# Mutations at the interface of a minibinder and a bacterial 4VR protein

The target was a bacterial 4-vinyl reductase (4VR) domain-containing protein, of which the sequence used may represent a single domain.

Target sequence: MEIKGLIFHSRKEFVVENFGEEGWNNVVASLSREDQALLDEIILTAKWYPFEVGERLDKAIVDILGGGDGRIFKKIGVQSAQRSLTKVHKTFLTPGDPQAFMKKSSIMYKFYYDTGYREYQETGPNSGVITTYEAETFSHPDCLTVIGWYEEALRMCGARRVKGVEEECRAKGGDVCRYRFGWEI

Starting minibinder, 71 residues: HKTMAQLRPIVNRLIARVDELEFELDAAAGDDDREDEIIQQIEEVQLQAIAVDEQMIAAQERERAEAARNQ

Predicted structure:
Amino acid sequence: MEIKGLIFHSRKEFVVENFGEEGWNNVVASLSREDQALLDEIILTAKWYPFEVGERLDKAIVDILGGGDGRIFKKIGVQSAQRSLTKVHKTFLTPGDPQAFMKKSSIMYKFYYDTGYREYQETGPNSGVITTYEAETFSHPDCLTVIGWYEEALRMCGARRVKGVEEECRAKGGDVCRYRFGWEI
Amino acid sequence: HKTMAQLRPIVNRLIARVDELEFELDAAAGDDDREDEIIQQIEEVQLQAIAVDEQMIAAQERERAEAARNQ
């Protein structure tokens, strides 16, 4: 089970920007020697790394910087969307048409995760549901980054009053990760 | 019309091609012109992947409908 190095970069960039280098150093210092050694290496954005290192990093971020809850990961998701959808994933944006974005965005899951698949179901003119099936890589912090990422992506396509709700999460004992989104034009 | 079984390898190859290009992008760090060229190639492959994924979604719907009729 692996995840791309871009995910580690997004965490570090957010933490340094919002908590300083000291905040990042405190998080890394709480990890095992092996995890610290990996994070001290040059992380390549396109290289695959063990998911479990990312999971331990995310848990440390929650515990040390997040006050014991994962809400900061929604903000990490927002920043990640801003950076990826203005550069390498720009082709997915559909200004003025949030539904078109949602319909074509599910293939992006395969770029970042080596297990599972994601489907989108339109539920109305300005609403829909994203479901991730059969993933072996899941954590509640990661689920929150997904919500934040899609909320910001929808805003970048022109949506207003965007709201994403987690209906089911595998990290909480659910069978899938399911997210319902609604917006206004 | 292609089946899910025919389309899945095509999607997988396009995903792998994006991965290769992202690796080249890492290697081109600091060379703005080379980075821009690689990003353009990524965009072209992503457009192909989106189009094939749309075909795959349509094929899945046809196969599900066929299976439902044969129950």

The site on the target included loop residues Leu44 to Lys47 and Lys87 to His89, helical residues from Lys90 to Phe92 and between Lys103 and Phe111, and strand residues Lys4 and Glu119. The binder faced it with two helices. All structures and binding changes described here were predicted computationally, not observed experimentally.

Each variant was made from, and compared with, the best design up to that point, termed the reference. All mutations were in the binder.

## Helix 2 opposite the target's helices

The first mutation, p.Ile50Asp, replaced an isoleucine that rested against target Phe92 and Lys104. With it, the complex was predicted to be less stable, and the starting design remained the reference. The variant could not be placed reliably on the target. Aspartate probably lacked the shape and nonpolar surface to fit beside the aromatic ring.

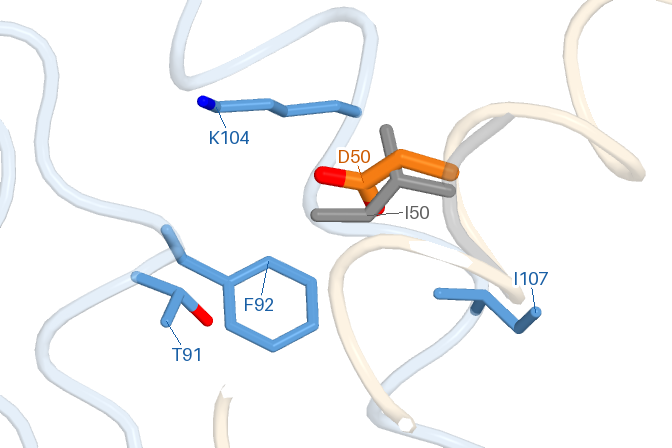
Variant p.Ile50Asp laid onto the reference pose near target Thr91, Phe92, Lys104 and Ile107, with the old side chain gray, the new one orange and target residues blue. These views use one predicted model apiece and draw its polar contacts as dashes; a bond that most other predictions lack is treated as absent in the text.

One turn along, p.Asp53Pro replaced an aspartate that touched target Ile107. This variant was dropped, as it was predicted to bind far worse. No dependable binding geometry emerged. Proline lacks a backbone amide hydrogen and may have bent the helix, although its small ring might also simply have been a poor substitute for aspartate.

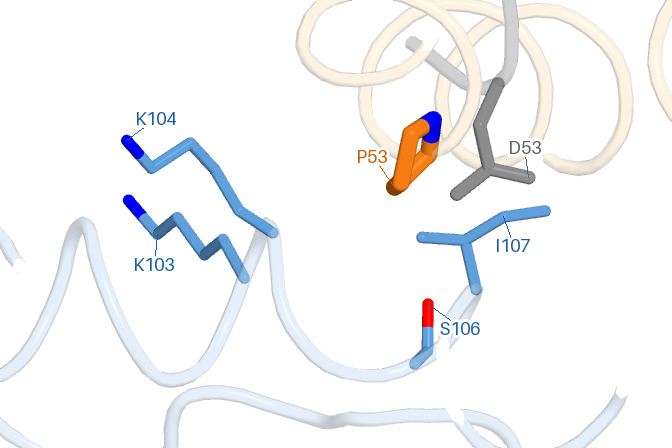
Mutation p.Asp53Pro with target Lys103, Lys104, Ser106 and Ile107.

## Helix 1 against the Leu44–Lys47 loop

Mutation p.Phe23Arg removed a ring that lay across target Leu44, Ala46 and Lys47. The computed verdict was detrimental, and the variant was set aside. Its position on the target was uncertain. A flexible arginine presumably could not reproduce the ring's broad nonpolar contact, and its charge may have been unwelcome near Lys47.

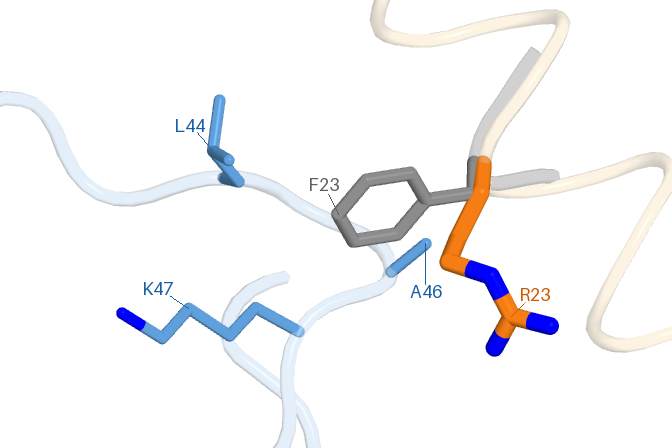
Variant p.Phe23Arg laid onto the reference pose, with target Leu44, Ala46 and Lys47.

In p.Asp26Ile, the outgoing aspartate had touched target Leu44 and Thr45, hydrogen bonding to the Thr45 side chain and the backbone of Thr45 and Ala46. Taken on its own, the mutation strongly disfavored predicted binding and was discarded. No trustworthy arrangement of the complex was obtained. An isoleucine side chain cannot accept hydrogen bonds, so the loop probably lost a polar anchor.

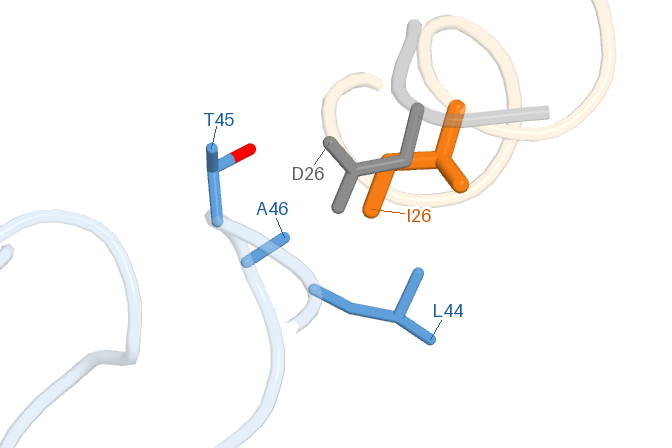
Variant p.Asp26Ile laid onto the reference pose, with target Leu44, Thr45 and Ala46.

## Along the face of helix 2

Mutation p.Asp53Leu put a nonpolar residue of similar shape in place of the aspartate beside target Ile107. Predicted binding was weakened relative to the reference, which was kept. Leucine retained the Ile107 contact and also reached target Lys104, so the contacts alone did not explain the decline. The negative charge may have been useful among the target's lysines.

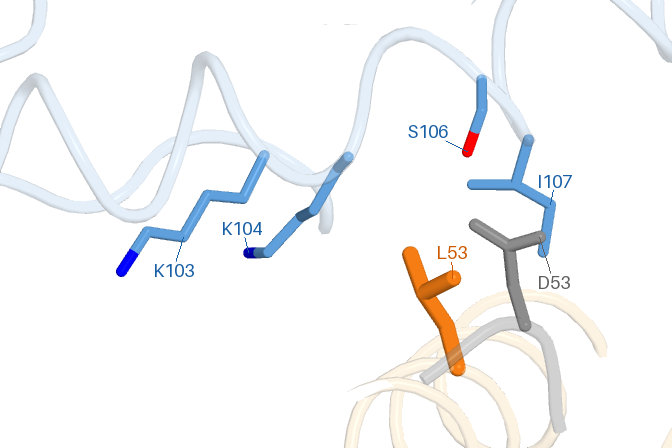
Mutation p.Asp53Leu with target Lys103, Lys104, Ser106 and Ile107.

Mutation p.Glu43Gln neutralized a glutamate that lay against target Lys90 and Thr91 and formed a salt bridge with Lys90. The resulting complex was predicted to be more stable, and this variant became the reference. Gln43 gave up Lys90, kept Thr91 and hydrogen bonded to the backbone of target Lys87, while binder Ile39 gained contact with target Val88. Unlike a carboxylate, an amide can donate a hydrogen bond, and a link to the backbone may have held this loop better than a salt bridge to a mobile lysine.

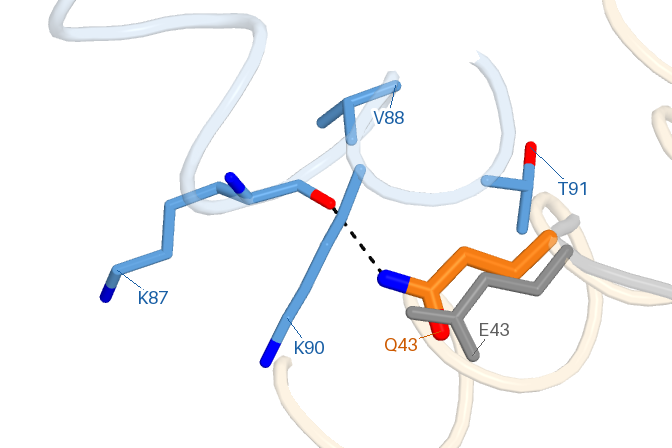
Mutation p.Glu43Gln with target Lys87, Val88, Lys90 and Thr91.

## Contacts with Thr45 and Phe92

Mutation p.Asp26Thr substituted a small hydroxyl-bearing residue for the aspartate hydrogen bonded to target Thr45 and Ala46. The variant was expected to bind far worse and was dropped. As with isoleucine, its placement was unreliable. Polarity alone seemed insufficient, suggesting that the loop needed the carboxylate's geometry. Both replacements also branch at the beta carbon, which helices tend to disfavor.

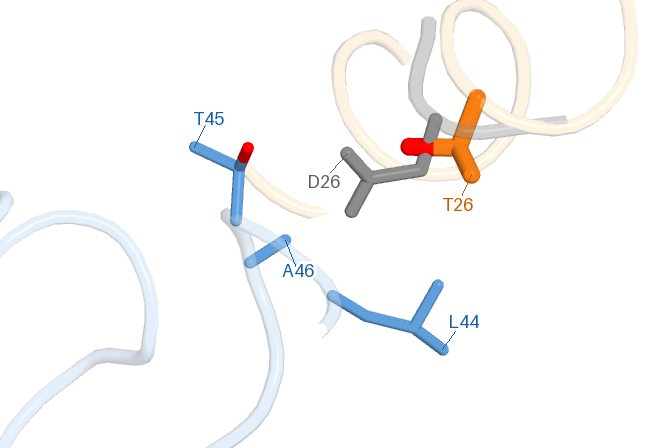
Variant p.Asp26Thr laid onto the reference pose, with target Leu44, Thr45 and Ala46.

Mutation p.Ile50Met exchanged the isoleucine against target Phe92 and Lys104 for a longer, unbranched nonpolar residue. It was computed to be strongly detrimental and was not retained. The model did not settle on a convincing complex. Since both methionine and aspartate fell short, the compact, branched shape of isoleucine probably mattered beyond its hydrophobicity.

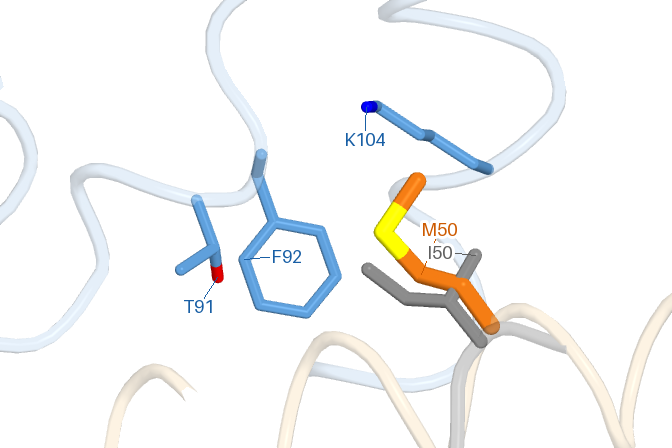
Variant p.Ile50Met laid onto the reference pose, with target Thr91, Phe92 and Lys104.

## Positions facing Lys4 and Ile107

Mutation p.Glu22Trp replaced a helix 1 glutamate that formed a salt bridge with target Lys4. It appeared to favor binding in the model, giving a new reference, p.Glu22Trp + p.Glu43Gln. Trp22 touched target Leu6, Thr45, Ala46, His89 and Phe111. Binder Asp19, Phe23 and Gln46 made added contact with target Ala46, Leu44 and His89, respectively, while hydrogen bonds from binder Asp26 to the target Ala46 backbone and from binder Gln46 to target Thr91 were lost. The large indole ring likely filled space between separate target segments, outweighing the lost polar interactions.

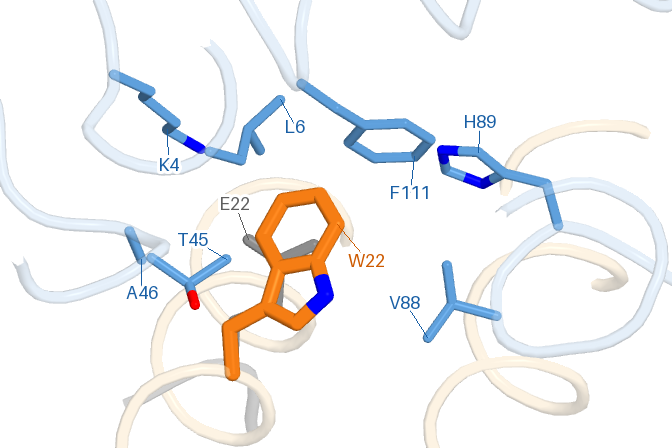
Mutation p.Glu22Trp with target Lys4, Leu6, Thr45, Ala46, Val88, His89 and Phe111.

Mutation p.Asp53Arg lengthened the side chain next to target Ile107 and reversed its charge. Computed binding was greatly weakened, so the reference stood. Arg53 kept Ile107 and hydrogen bonded to target Ser106, and binder Asp26 regained its bond to the target Ala46 backbone. However, binder Asp19, Trp22 and Phe23 lost contacts with target Ala46, Leu6 and Leu44, respectively. A long cation probably suited this lysine-rich helix poorly and may have shifted the binder.

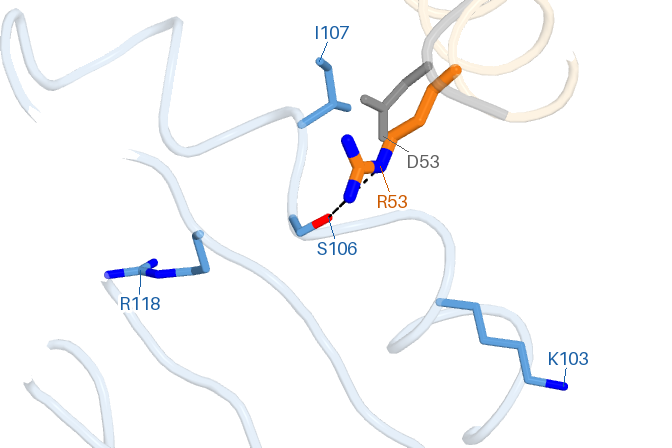
Mutation p.Asp53Arg with target Lys103, Ser106, Ile107 and Arg118.

Mutation p.Trp22Met removed the indole that spanned target Leu6, Thr45, Ala46, His89 and Phe111. With methionine there, the complex was predicted to be much less stable, and tryptophan was kept. No binding mode could be assigned with confidence. A slender, flexible chain presumably offered neither the ring's breadth nor the original glutamate's salt bridge.

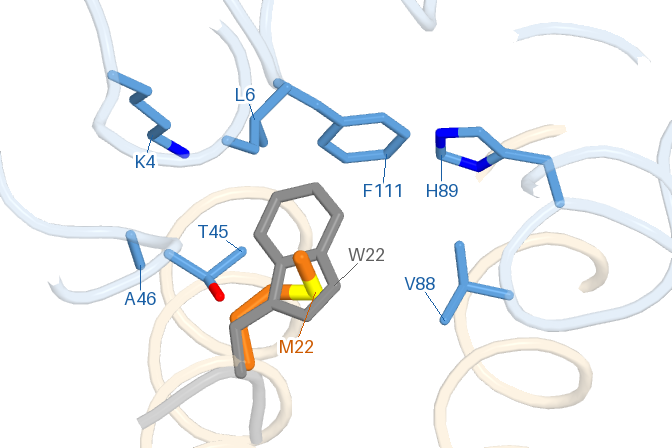
Variant p.Trp22Met laid onto the reference pose, with target Lys4, Leu6, Thr45, Ala46, Val88, His89 and Phe111.

## Around Ile107, Lys110 and Phe111

Mutation p.Ile15Phe enlarged a helix 1 residue that sat against target Lys110 and Phe111. The variant was predicted to bind worse and was dropped. Phe15 preserved both contacts and extended to target Ile107, leaving no obvious cause for the decline. The rigid ring may have fitted less closely despite touching more of the target.

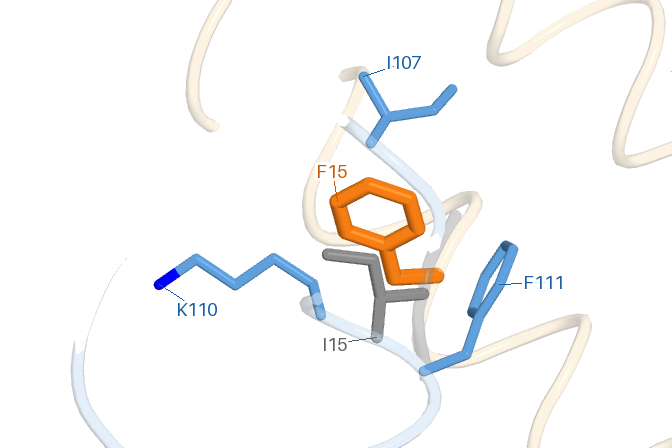
Mutation p.Ile15Phe with target Ile107, Lys110 and Phe111.

Mutation p.Ile15Gln introduced a polar amide at the same Lys110 and Phe111 contact. The predicted effect was strongly detrimental, and the reference was unchanged. Gln15 still touched both target residues and hydrogen bonded to the Lys110 backbone. Elsewhere, binder Trp22 lost target Leu6 and His89, and binder Gln46 lost its bond to the target Val88 backbone. The new hydrogen bond apparently did not compensate for poorer nonpolar packing.

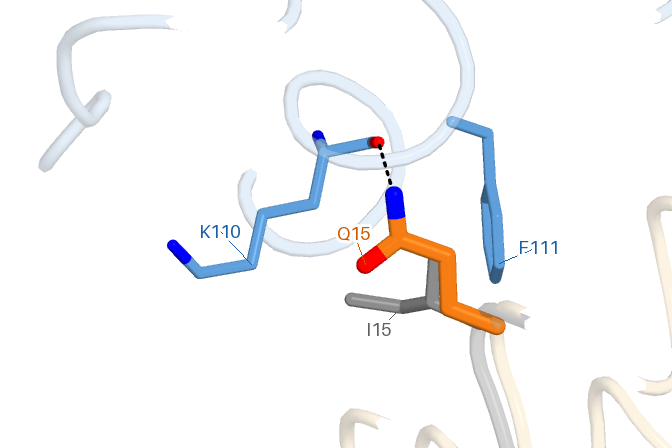
Mutation p.Ile15Gln with target Lys110 and Phe111.

Mutation p.Asp53Glu kept the charge beside target Ile107 and added a methylene group. In the model it strongly disfavored binding, and it was not carried forward. The binder's location became uncertain. Charge alone therefore could not account for the preference for aspartate. Together with the proline, leucine and arginine results, this suggested a need for a carboxylate held close to the helix.

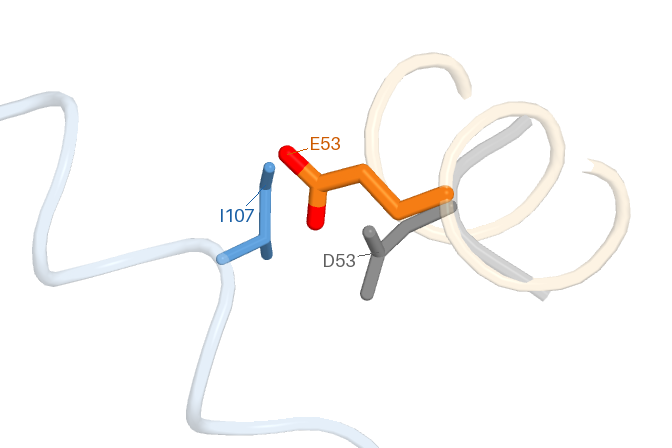
Variant p.Asp53Glu laid onto the reference pose, with target Ile107.

Mutation p.Ile15Lys placed a positive charge where isoleucine had met target Lys110 and Phe111. Predicted binding was far weaker than for the reference, which was retained. Lys15 touched only Lys110. Binder Trp22 gained target Val88, and binder Asp26 and Gln46 recovered their bonds to target Ala46 and Thr91, but binder Asp19 lost target Ala46 and binder Phe23 lost contacts with target Leu44 and Lys47. Loss of Phe111 and repulsion from Lys110 were plausible causes. Across the substitutions, this position seemed to prefer a compact nonpolar residue.

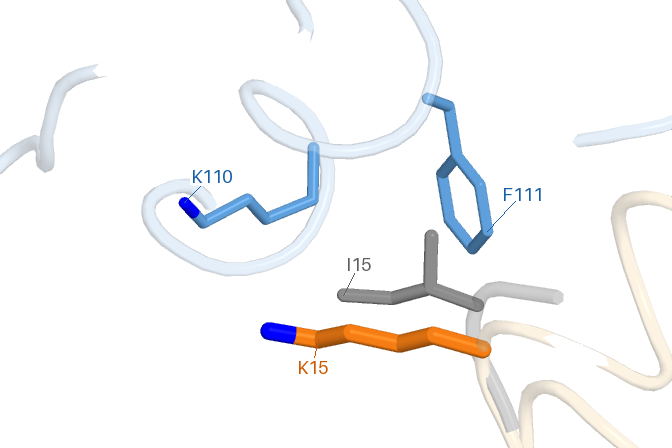
Mutation p.Ile15Lys with target Lys110 and Phe111.

## Along helix 1

Mutation p.Trp22Leu put a branched aliphatic residue in place of the ring reaching from the target's Thr45 loop to His89 and Phe111. The complex was expected to be much less stable, and the mutation was discarded. The binder adopted a different pose, in which Leu22 touched only target Phe111. Like methionine, leucine was probably too small to span this space.

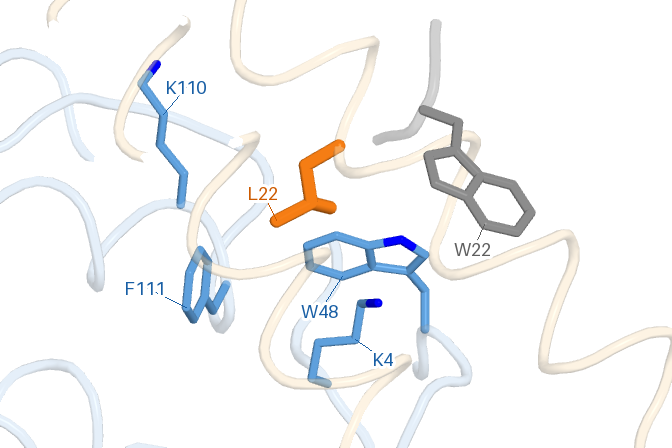
Mutation p.Trp22Leu, with the reference binder laid onto the new pose near target Lys4, Trp48, Lys110 and Phe111.

Mutation p.Arg8Gln neutralized an arginine that had no persistent contact with the target. This variant was predicted to bind better and became the reference. Gln8 made no lasting contact either. Binder Trp22 gained target Val88 while losing Leu6, His89 and Phe111, binder Gln46 regained its hydrogen bond to target Thr91, and binder Ala49 met target Ile107. These shifts did not clearly explain the gain, although less positive charge may have eased the approach to a lysine-rich site.

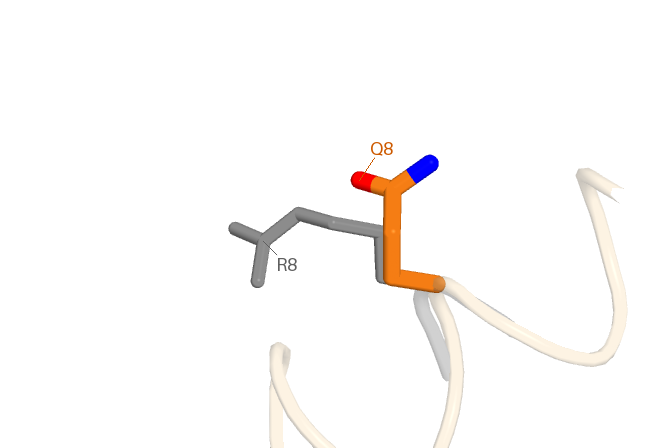
Mutation p.Arg8Gln, with no target residue close enough to be drawn.

Mutation p.Phe23Ala reduced the ring lying over target Leu44, Ala46 and Lys47 to a methyl group. It was computed to be strongly detrimental and was not adopted. The binder moved to another pose, and Ala23 had no sustained target contact. Along with the arginine result, this suggested that the ring's broad nonpolar face helped hold helix 1 against the loop.

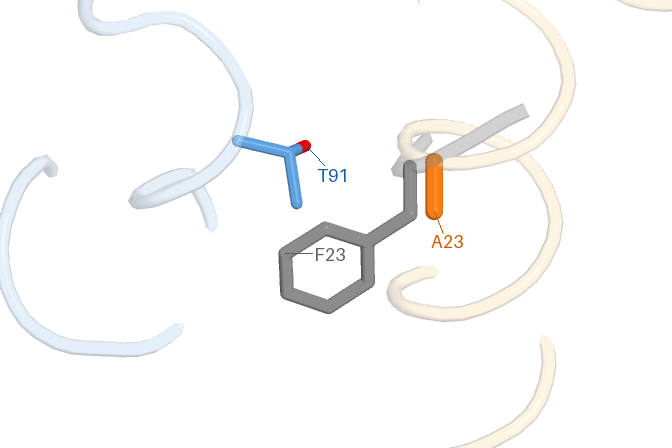
Mutation p.Phe23Ala, with the reference binder laid onto the new pose near target Thr91.

## The resulting interface

The best design was p.Arg8Gln + p.Glu22Trp + p.Glu43Gln. It was predicted to bind far better than the starting design, with a confidently modelled interface.

Final sequence: HKTMAQLQPIVNRLIARVDELWFELDAAAGDDDREDEIIQQIQEVQLQAIAVDEQMIAAQERERAEAARNQ

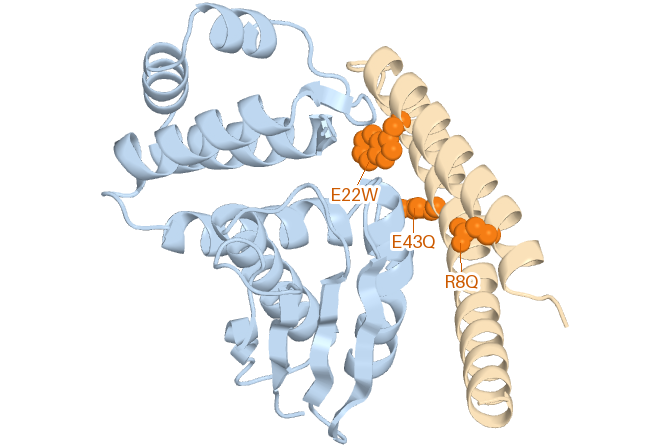
The final complex, with the target pale blue, the binder pale orange and side chains differing from the start as orange spheres.

On helix 1, the predictions favored compact, nonpolar Ile15 against target Lys110 and Phe111, bulky Trp22 between target Thr45, Ala46 and Val88, aromatic Phe23 over the Leu44–Lys47 loop, and the Asp26 carboxylate hydrogen bonding to target Thr45. Away from the contact surface, neutral glutamine was preferred to arginine at position 8.

On helix 2, they favored the Gln43 amide at the target Lys87 backbone, branched Ile50 against target Phe92, and short, acidic Asp53, which in the final model hydrogen bonded to target Ser106 and formed a salt bridge with Lys110. Binder Gln46 bonded to target His89 and Thr91, and binder Asp19 and Arg64 paired with target Lys4 and Glu119, but these positions were not varied.

The predictions argued against positive charge at binder positions 15, 23 and 53, small or aliphatic replacements for the rings at 22 and 23, and proline within helix 2 at 53. Even conservative exchanges at 50 and 53 were disfavored, suggesting that side-chain length and shape mattered on this target as well as chemical class.